# Designing a nanobody against a HEAT repeat domain-containing protein

Target, a HEAT repeat domain-containing protein: MNKTDSMAFLRAQQPLPDDDQLSQDLIDAYDVARRLFVADPDRAALSLFLRSFGTGDGWGVYPLVEDVFHACDRSDTVAAIREALEDPTLPDGSRYWVTQLAAAFPDSTLREGLARSLRSAHPDVREAAEMALEMLDRHATR

Starting nanobody, numbered sequentially along its chain: DVQLQESGGGLVQAGGSLRLSCAASGSIDSFLIVGWWRQAPGKEREFVARIGGNGDTRLADSVKGRFTISIDSAENTLALQMNRLKPEDTAVYYCFAYGVGSYWGQGTQVTVSS

This is the structural model for those sequences.
Amino acid sequence: MNKTDSMAFLRAQQPLPDDDQLSQDLIDAYDVARRLFVADPDRAALSLFLRSFGTGDGWGVYPLVEDVFHACDRSDTVAAIREALEDPTLPDGSRYWVTQLAAAFPDSTLREGLARSLRSAHPDVREAAEMALEMLDRHATR
Amino acid sequence: DVQLQESGGGLVQAGGSLRLSCAASGSIDSFLIVGWWRQAPGKEREFVARIGGNGDTRLADSVKGRFTISIDSAENTLALQMNRLKPEDTAVYYCFAYGVGSYWGQGTQVTVSS
Repeated sequence: MNKTDSMAFLRAQQPLPDDDQLSQDLIDAYDVARRLFVADPDRAALSLFLRSFGTGDGWGVYPLVEDVFHACDRSDTVAAIREALEDPTLPDGSRYWVTQLAAAFPDSTLREGLARSLRSAHPDVREAAEMALEMLDRHATR
Repeated sequence: DVQLQESGGGLVQAGGSLRLSCAASGSIDSFLIVGWWRQAPGKEREFVARIGGNGDTRLADSVKGRFTISIDSAENTLALQMNRLKPEDTAVYYCFAYGVGSYWGQGTQVTVSS
């Protein structure tokens, strides 16, 4: 699958089905797209990945998406995470994983988005937001 | 940093069994996701099994019914019981844990001879 096909695939998965409705073929294609953008970074894919997370952990693949963000410039990564956290249309499953990603890229500009995650109806999202703010506070005191 | 160490790999004949263990430097119960991935020669790393944050287990279709994933809280280890092994199961098996960030073990070789 080339970059153009991988972008089209991601646009079709906003978000992926929940874990109980995933298939092996679907998650394998998602992991191929993830590996492609790790090897050939493209900031245009960041917004798509941030809205791709269905409910669950993608059979263990969603944590690995962090590598896509490490492969891009930090400023692009932080800007994309901020935009997603502050987006009122962000899918519920995606808010959890975007909040987890915020903990990996601490930046003071993420506080407003993390405050939205703290007010989520979902306890897992609130817990992730507490951790991300703790990591941000540790980063700020350096 | 979390340290993960696999053990239990080796050479086994087709139809045989192996039990892999993964010891963690921190509490294994504190991770959101723990699991196993494998990489065969010349292939991409592939998912094998995981235990998620709600305790739910998922196994890849290729190992379902043959492999079992479990946590031994008393020993602080993640285990993979591998039964009815096939040559296609030959790979390096990696322990994986996710909490704040992802952690990988060094891998343990499993070789299944026909």

Every structure and outcome here is a computed prediction, and none comes from measurement.

## CDR2 and CDR3 contacts

Problem: What follows from combining the binder replacements R58Y and Y98K?

Solution: Predicted affinity decreases sharply, so neither is kept. Binder Arg58 originally forms a salt bridge with target Asp20 and rests against Trp59, while binder Tyr98 lies against target Pro63 and Trp97. The variant cannot be placed reliably, leaving its contacts unknown.

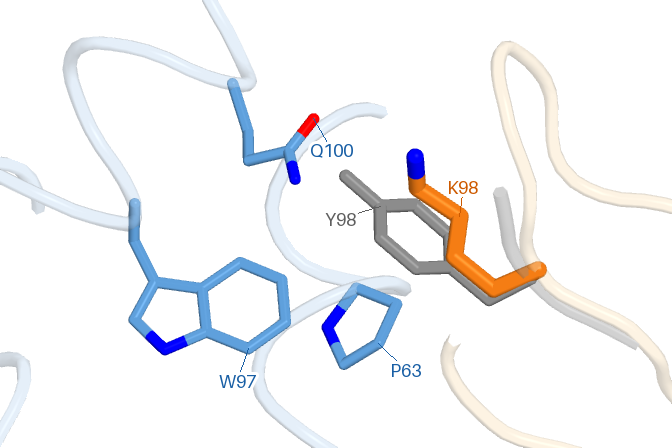
Y98K overlaid on the earlier complex, with the old side chain gray, the new one orange, and target Pro63, Trp97 and Gln100 blue. Only one of the repeated predictions is pictured each time, with dashes for its possible hydrogen bonds; the discussion ignores those that don't recur across predictions.

Problem: How does R50P fare alone?

Solution: It is predicted to be very damaging and is dropped. Proline cannot reproduce the salt bridges from binder Arg50 to target Asp19 and Asp57. No dependable binding arrangement emerges, suggesting that the starting design relies on this anchor.

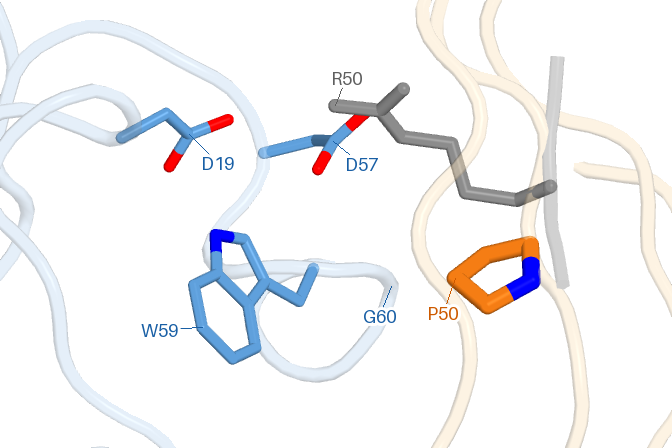
R50P beside target Asp19, Asp57, Trp59 and Gly60.

Problem: What does G99F do?

Solution: Predicted affinity increases, and Phe99 enters the working design. The glycine has no lasting contact, whereas the new ring meets target Met131. Methionine's flexible, nonpolar side chain suits an aromatic partner, which probably explains the gain.

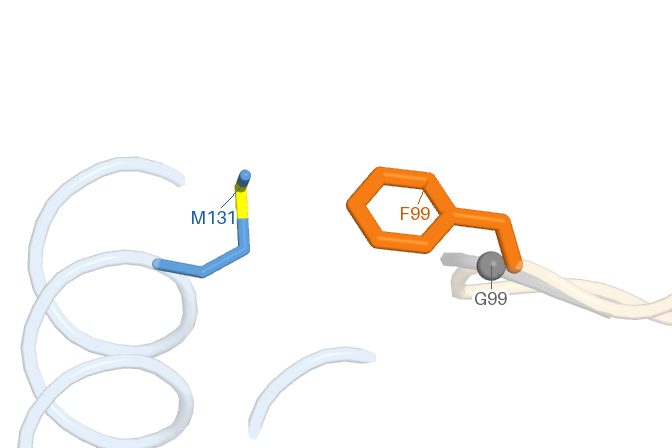
G99F beside target Met131.

Problem: What is the effect of G53R with R58K?

Solution: The pair is predicted to be advantageous, and both are kept. Unlike the glycine, binder Arg53 engages the target, lying against Tyr96, hydrogen bonding to it and forming a salt bridge with Asp124. Binder Lys58 preserves the contact with target Trp59. The new contacts point to Arg53, though its effect is not isolated.

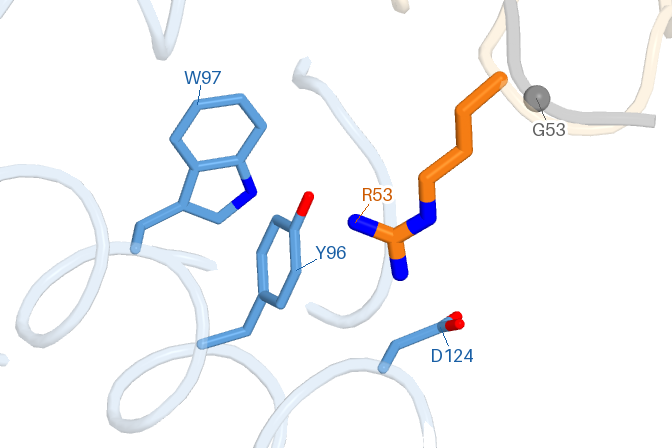
G53R with target Tyr96, Trp97 and Asp124.

## Around target Pro63 and Trp97

Problem: How does I33T, in CDR1, compare with the working design?

Solution: The variant is predicted to bind far worse, so Ile33 stays. Isoleucine fits against target Asp57, Pro63 and Trp97, while threonine offers only a hydrogen bond to Asp57. That bond apparently cannot repay the lost nonpolar contact.

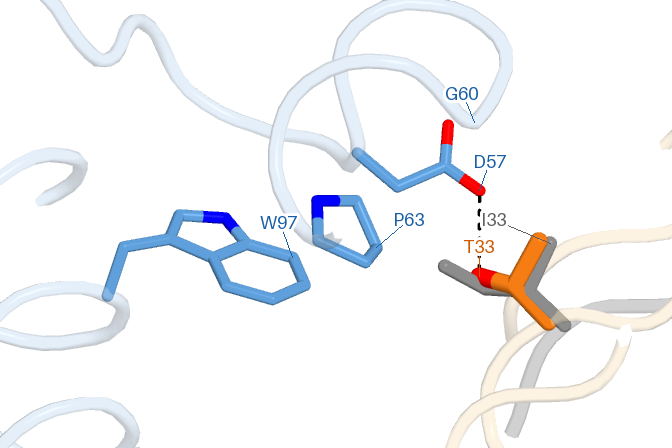
I33T among target Asp57, Gly60, Pro63 and Trp97.

Problem: What happens with Y98W and S102D together?

Solution: Predicted affinity decreases, and both are discarded. Binder Trp98 still covers target Pro63 and Trp97 and also reaches Gln100. Binder Ser102 only grazes target Pro63 and Leu64, but aspartate there brings negative charge near target Asp67. Repulsion is a plausible cause.

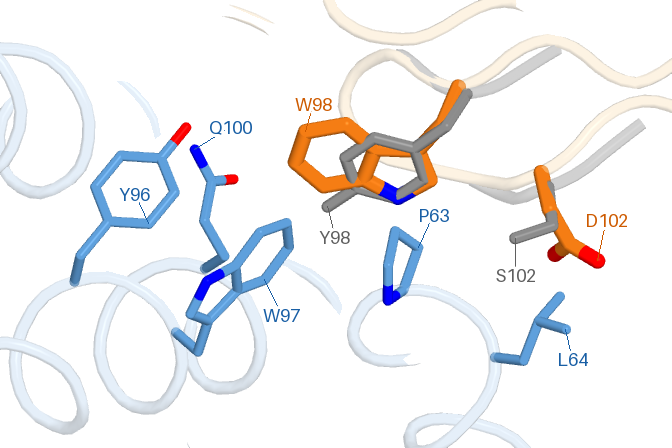
Y98W and S102D with target Pro63, Leu64, Trp97 and Gln100.

Problem: Does K58R with Y98R change the prediction?

Solution: The combination is predicted to be severely damaging and is rejected. Binder Arg58 stays against target Trp59. Binder Arg98 gains a salt bridge to target Glu66 and a hydrogen bond to Gln100, but gives up Pro63 and Trp97. Binder Arg53 also leaves target Tyr96 and pairs with Glu127. The added polar links seem a poor exchange for the lost packing.

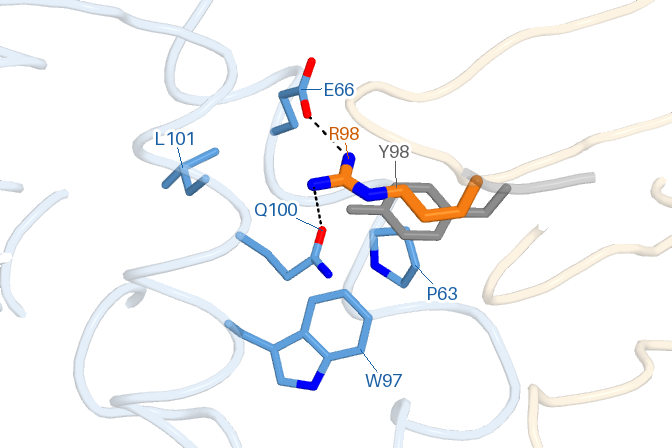
Y98R near target Pro63, Glu66, Trp97 and Gln100.

Problem: What if K58R accompanies Y98G?

Solution: This variant is also predicted to bind far worse and is set aside. Binder Gly98 makes backbone hydrogen bonds to target Tyr96 and Gln100, but the nanobody shifts, and its Ile33 loses target Trp97. The missing ring probably helps seat the binder.

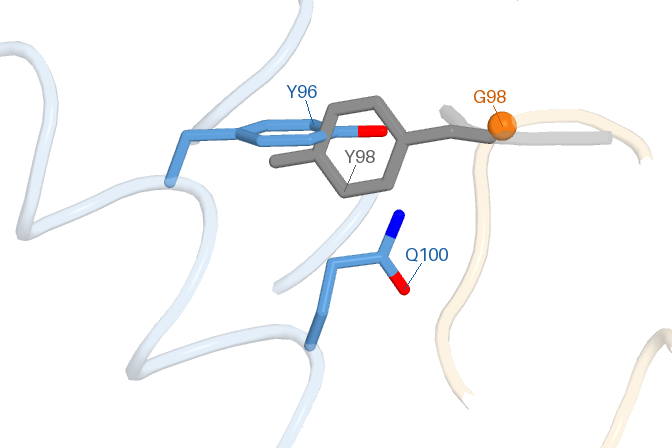
Y98G near target Tyr96 and Gln100, with the old binder overlaid on the new arrangement.

## From target Asp57 to Met131

Problem: How does the working design respond to R50P with S102T?

Solution: Predicted affinity increases, and both are carried forward. Binder Pro50 gives up the arginine's salt bridges but keeps target Trp59, and binder Thr102 sits more firmly on target Pro63 than serine does. Binder Arg53, absent when R50P is tried alone, now hydrogen bonds to target Gly56 and Asp57. It may take over the anchoring of this loop, although neither replacement can be credited separately.

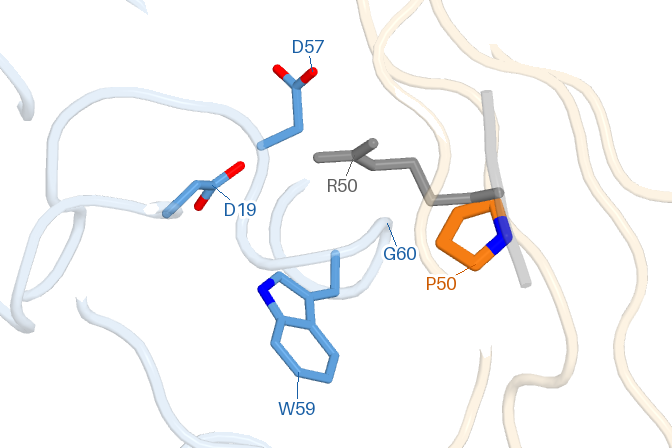
R50P with target Asp19, Asp57, Trp59 and Gly60.

Problem: What comes of G52Y with Y98I?

Solution: A large decrease in predicted affinity rules the pair out. Beforehand, binder Gly52 skims target Asp57, and binder Tyr98 contacts target Pro63 and Trp97 and hydrogen bonds to Gln100. The variant has no reliable placement, so crowding at 52 and loss of the ring at 98 both remain possible causes.

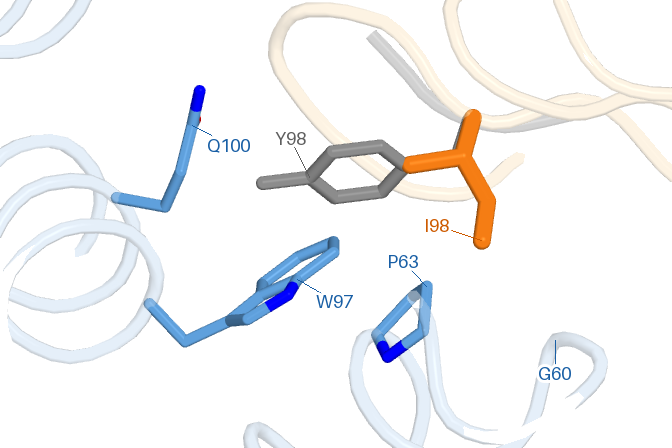
Y98I overlaid on the earlier complex, near target Pro63, Trp97 and Gln100.

Problem: How do L32Y and F99D fare together?

Solution: They are predicted to be damaging and are dropped. Binder Tyr32, like the leucine, only brushes the target. Binder Asp99 loses target Met131, as might be expected of a short, charged side chain facing a nonpolar one. Binder Arg53 also loses its hydrogen bond to target Gly56.

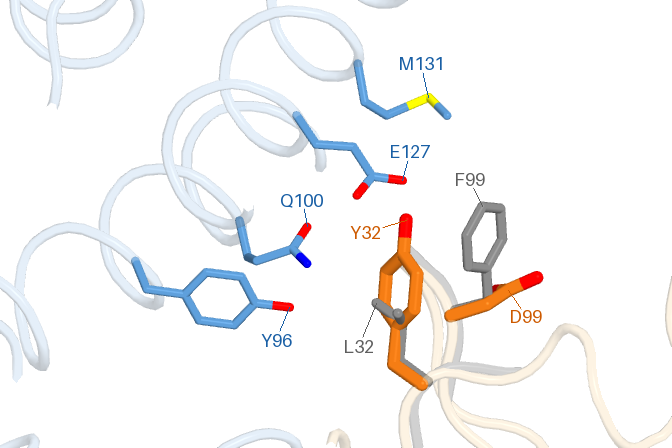
L32Y and F99D with target Tyr96, Gln100, Glu127 and Met131.

Problem: What results from F96W with F99L?

Solution: Predicted affinity is about unchanged, and the working design stands. Binder Trp96 meets target Gly60 and Pro63 in place of Leu64, while binder Leu99 has no steady hold on target Met131. These changes may offset each other, or each may matter little.

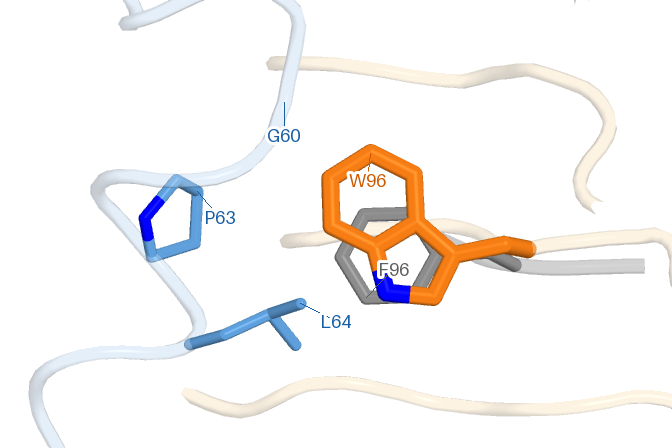
F96W beside target Gly60, Pro63 and Leu64.

Problem: What does I33V do?

Solution: It is predicted to be tolerated, with no gain, so Ile33 remains. Valine retains the contacts with target Asp57, Pro63 and Trp97, although binder Tyr98 loses its hydrogen bond to target Gln100. Since valine and threonine are similar in size, nonpolar character appears to be what matters here.

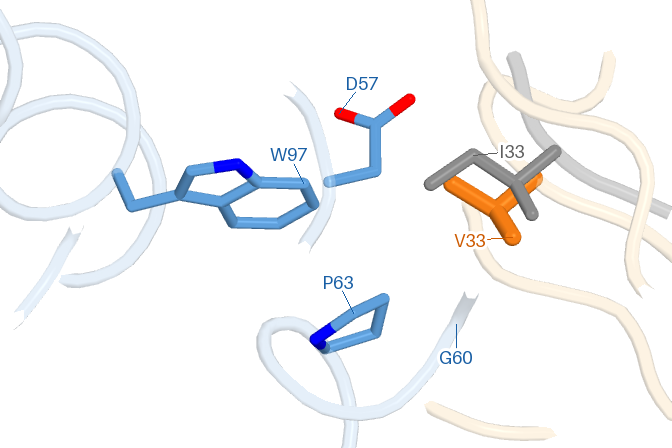
I33V among target Asp57, Gly60, Pro63 and Trp97.

## CDR2 and target Tyr96

Problem: What is the outcome of R53L with K58H?

Solution: The variant is predicted to bind about equally well and is not adopted. Binder Leu53 lacks the salt bridges to target Asp57 and Asp124, yet still lies against Asp57 and Tyr96 and keeps its backbone hydrogen bond to Asp57. Binder His58 retains target Trp59. Charge at 53 therefore seems dispensable.

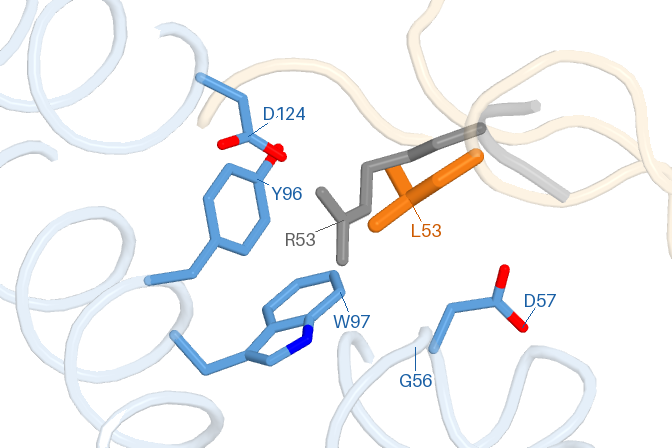
R53L with target Gly56, Asp57, Tyr96 and Asp124.

Problem: And R53N with K58R?

Solution: Predicted affinity decreases, so neither is kept. Binder Arg58 maintains the contact with target Trp59, but binder Asn53 loses the arginine's polar bonds and scarcely reaches target Asp57 and Tyr96. The contrast with leucine suggests that close packing matters at 53.

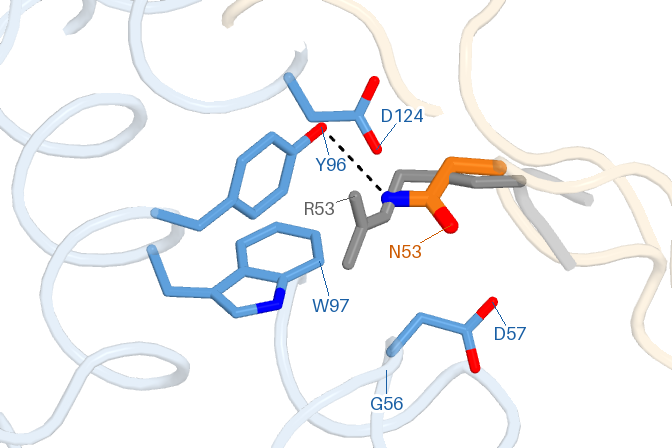
R53N with target Gly56, Asp57, Tyr96 and Asp124.

## The aromatic residues of CDR3

Problem: How does Y98W fare alongside F99Y?

Solution: The pair is predicted to be roughly neutral and is not retained. Binder Trp98 covers target Pro63, Trp97 and Gln100 without tyrosine's hydrogen bond, while binder Tyr99 makes only glancing contact with target Met131. This tolerance of Trp98 hints that Asp102 accounts for the earlier loss with Y98W and S102D.

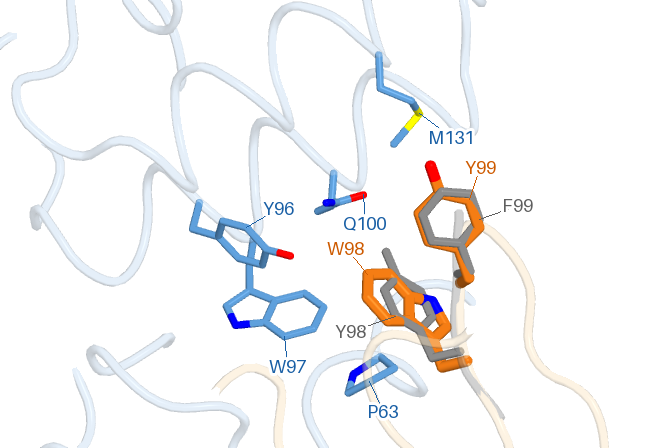
Y98W and F99Y with target Pro63, Trp97, Gln100 and Met131.

Problem: What follows from G52I with F96Y?

Solution: Predicted affinity holds about level, leaving the working design unchanged. Binder Ile52 gains contact with target Asp19, Asp57 and Trp59. The binder's new Tyr96 trades target Leu64 for a hydrogen bond to the backbone of target Gly60, and binder Phe99 loses target Met131. Gains and losses may cancel.

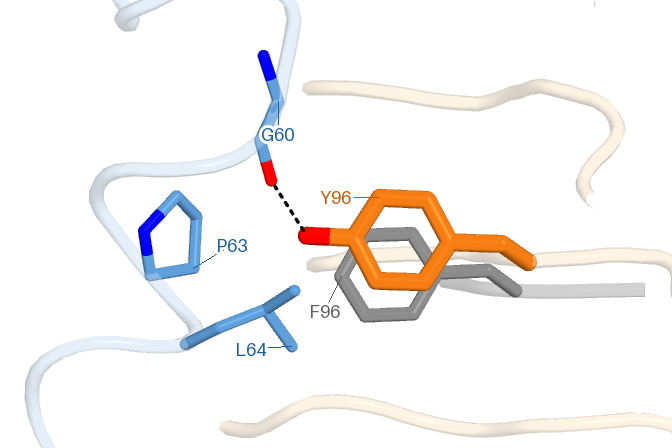
F96Y beside target Gly60, Pro63 and Leu64.

## The whole interface

The best design carries R50P, G53R, R58K, G99F and S102T. It is predicted to bind far better than the start, with a confidently modelled interface.

Final sequence: DVQLQESGGGLVQAGGSLRLSCAASGSIDSFLIVGWWRQAPGKEREFVAPIGRNGDTKLADSVKGRFTISIDSAENTLALQMNRLKPEDTAVYYCFAYFVGTYWGQGTQVTVSS

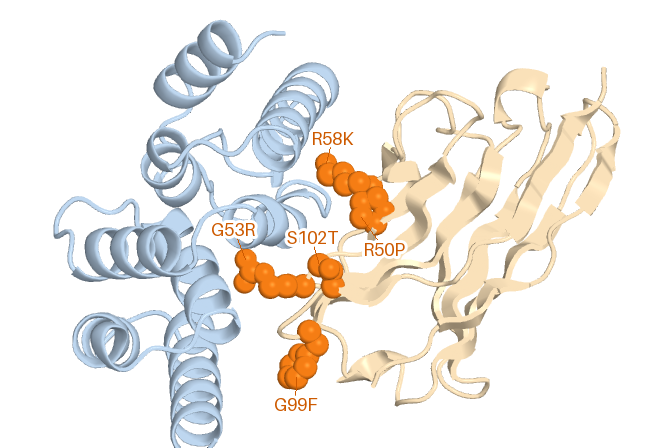
The final complex, with the target pale blue, the binder pale orange and side chains that differ from the start as orange spheres.

The predictions favor a binder that covers target Pro63 and Trp97 with isoleucine or valine at 33 and tyrosine or tryptophan at 98. They also favor a residue at 53 that fits against target Asp57 and Tyr96, such as arginine or leucine, and phenylalanine at 99 facing target Met131, though that contact is less strictly required.

Binder Phe47, Pro50 and Lys58 surround target Trp59, while binder Trp37, Phe96 and Trp104 meet target Leu64. Position 96 accepts other aromatics in the pairs tried; the framework positions are untested. Proline at 50 is favored only in the later setting that includes Arg53 and Thr102.

The predictions argue against threonine at 33 and, on the evidence of paired replacements, against nonaromatic residues at 98, asparagine at 53, and aspartate at 99 or 102.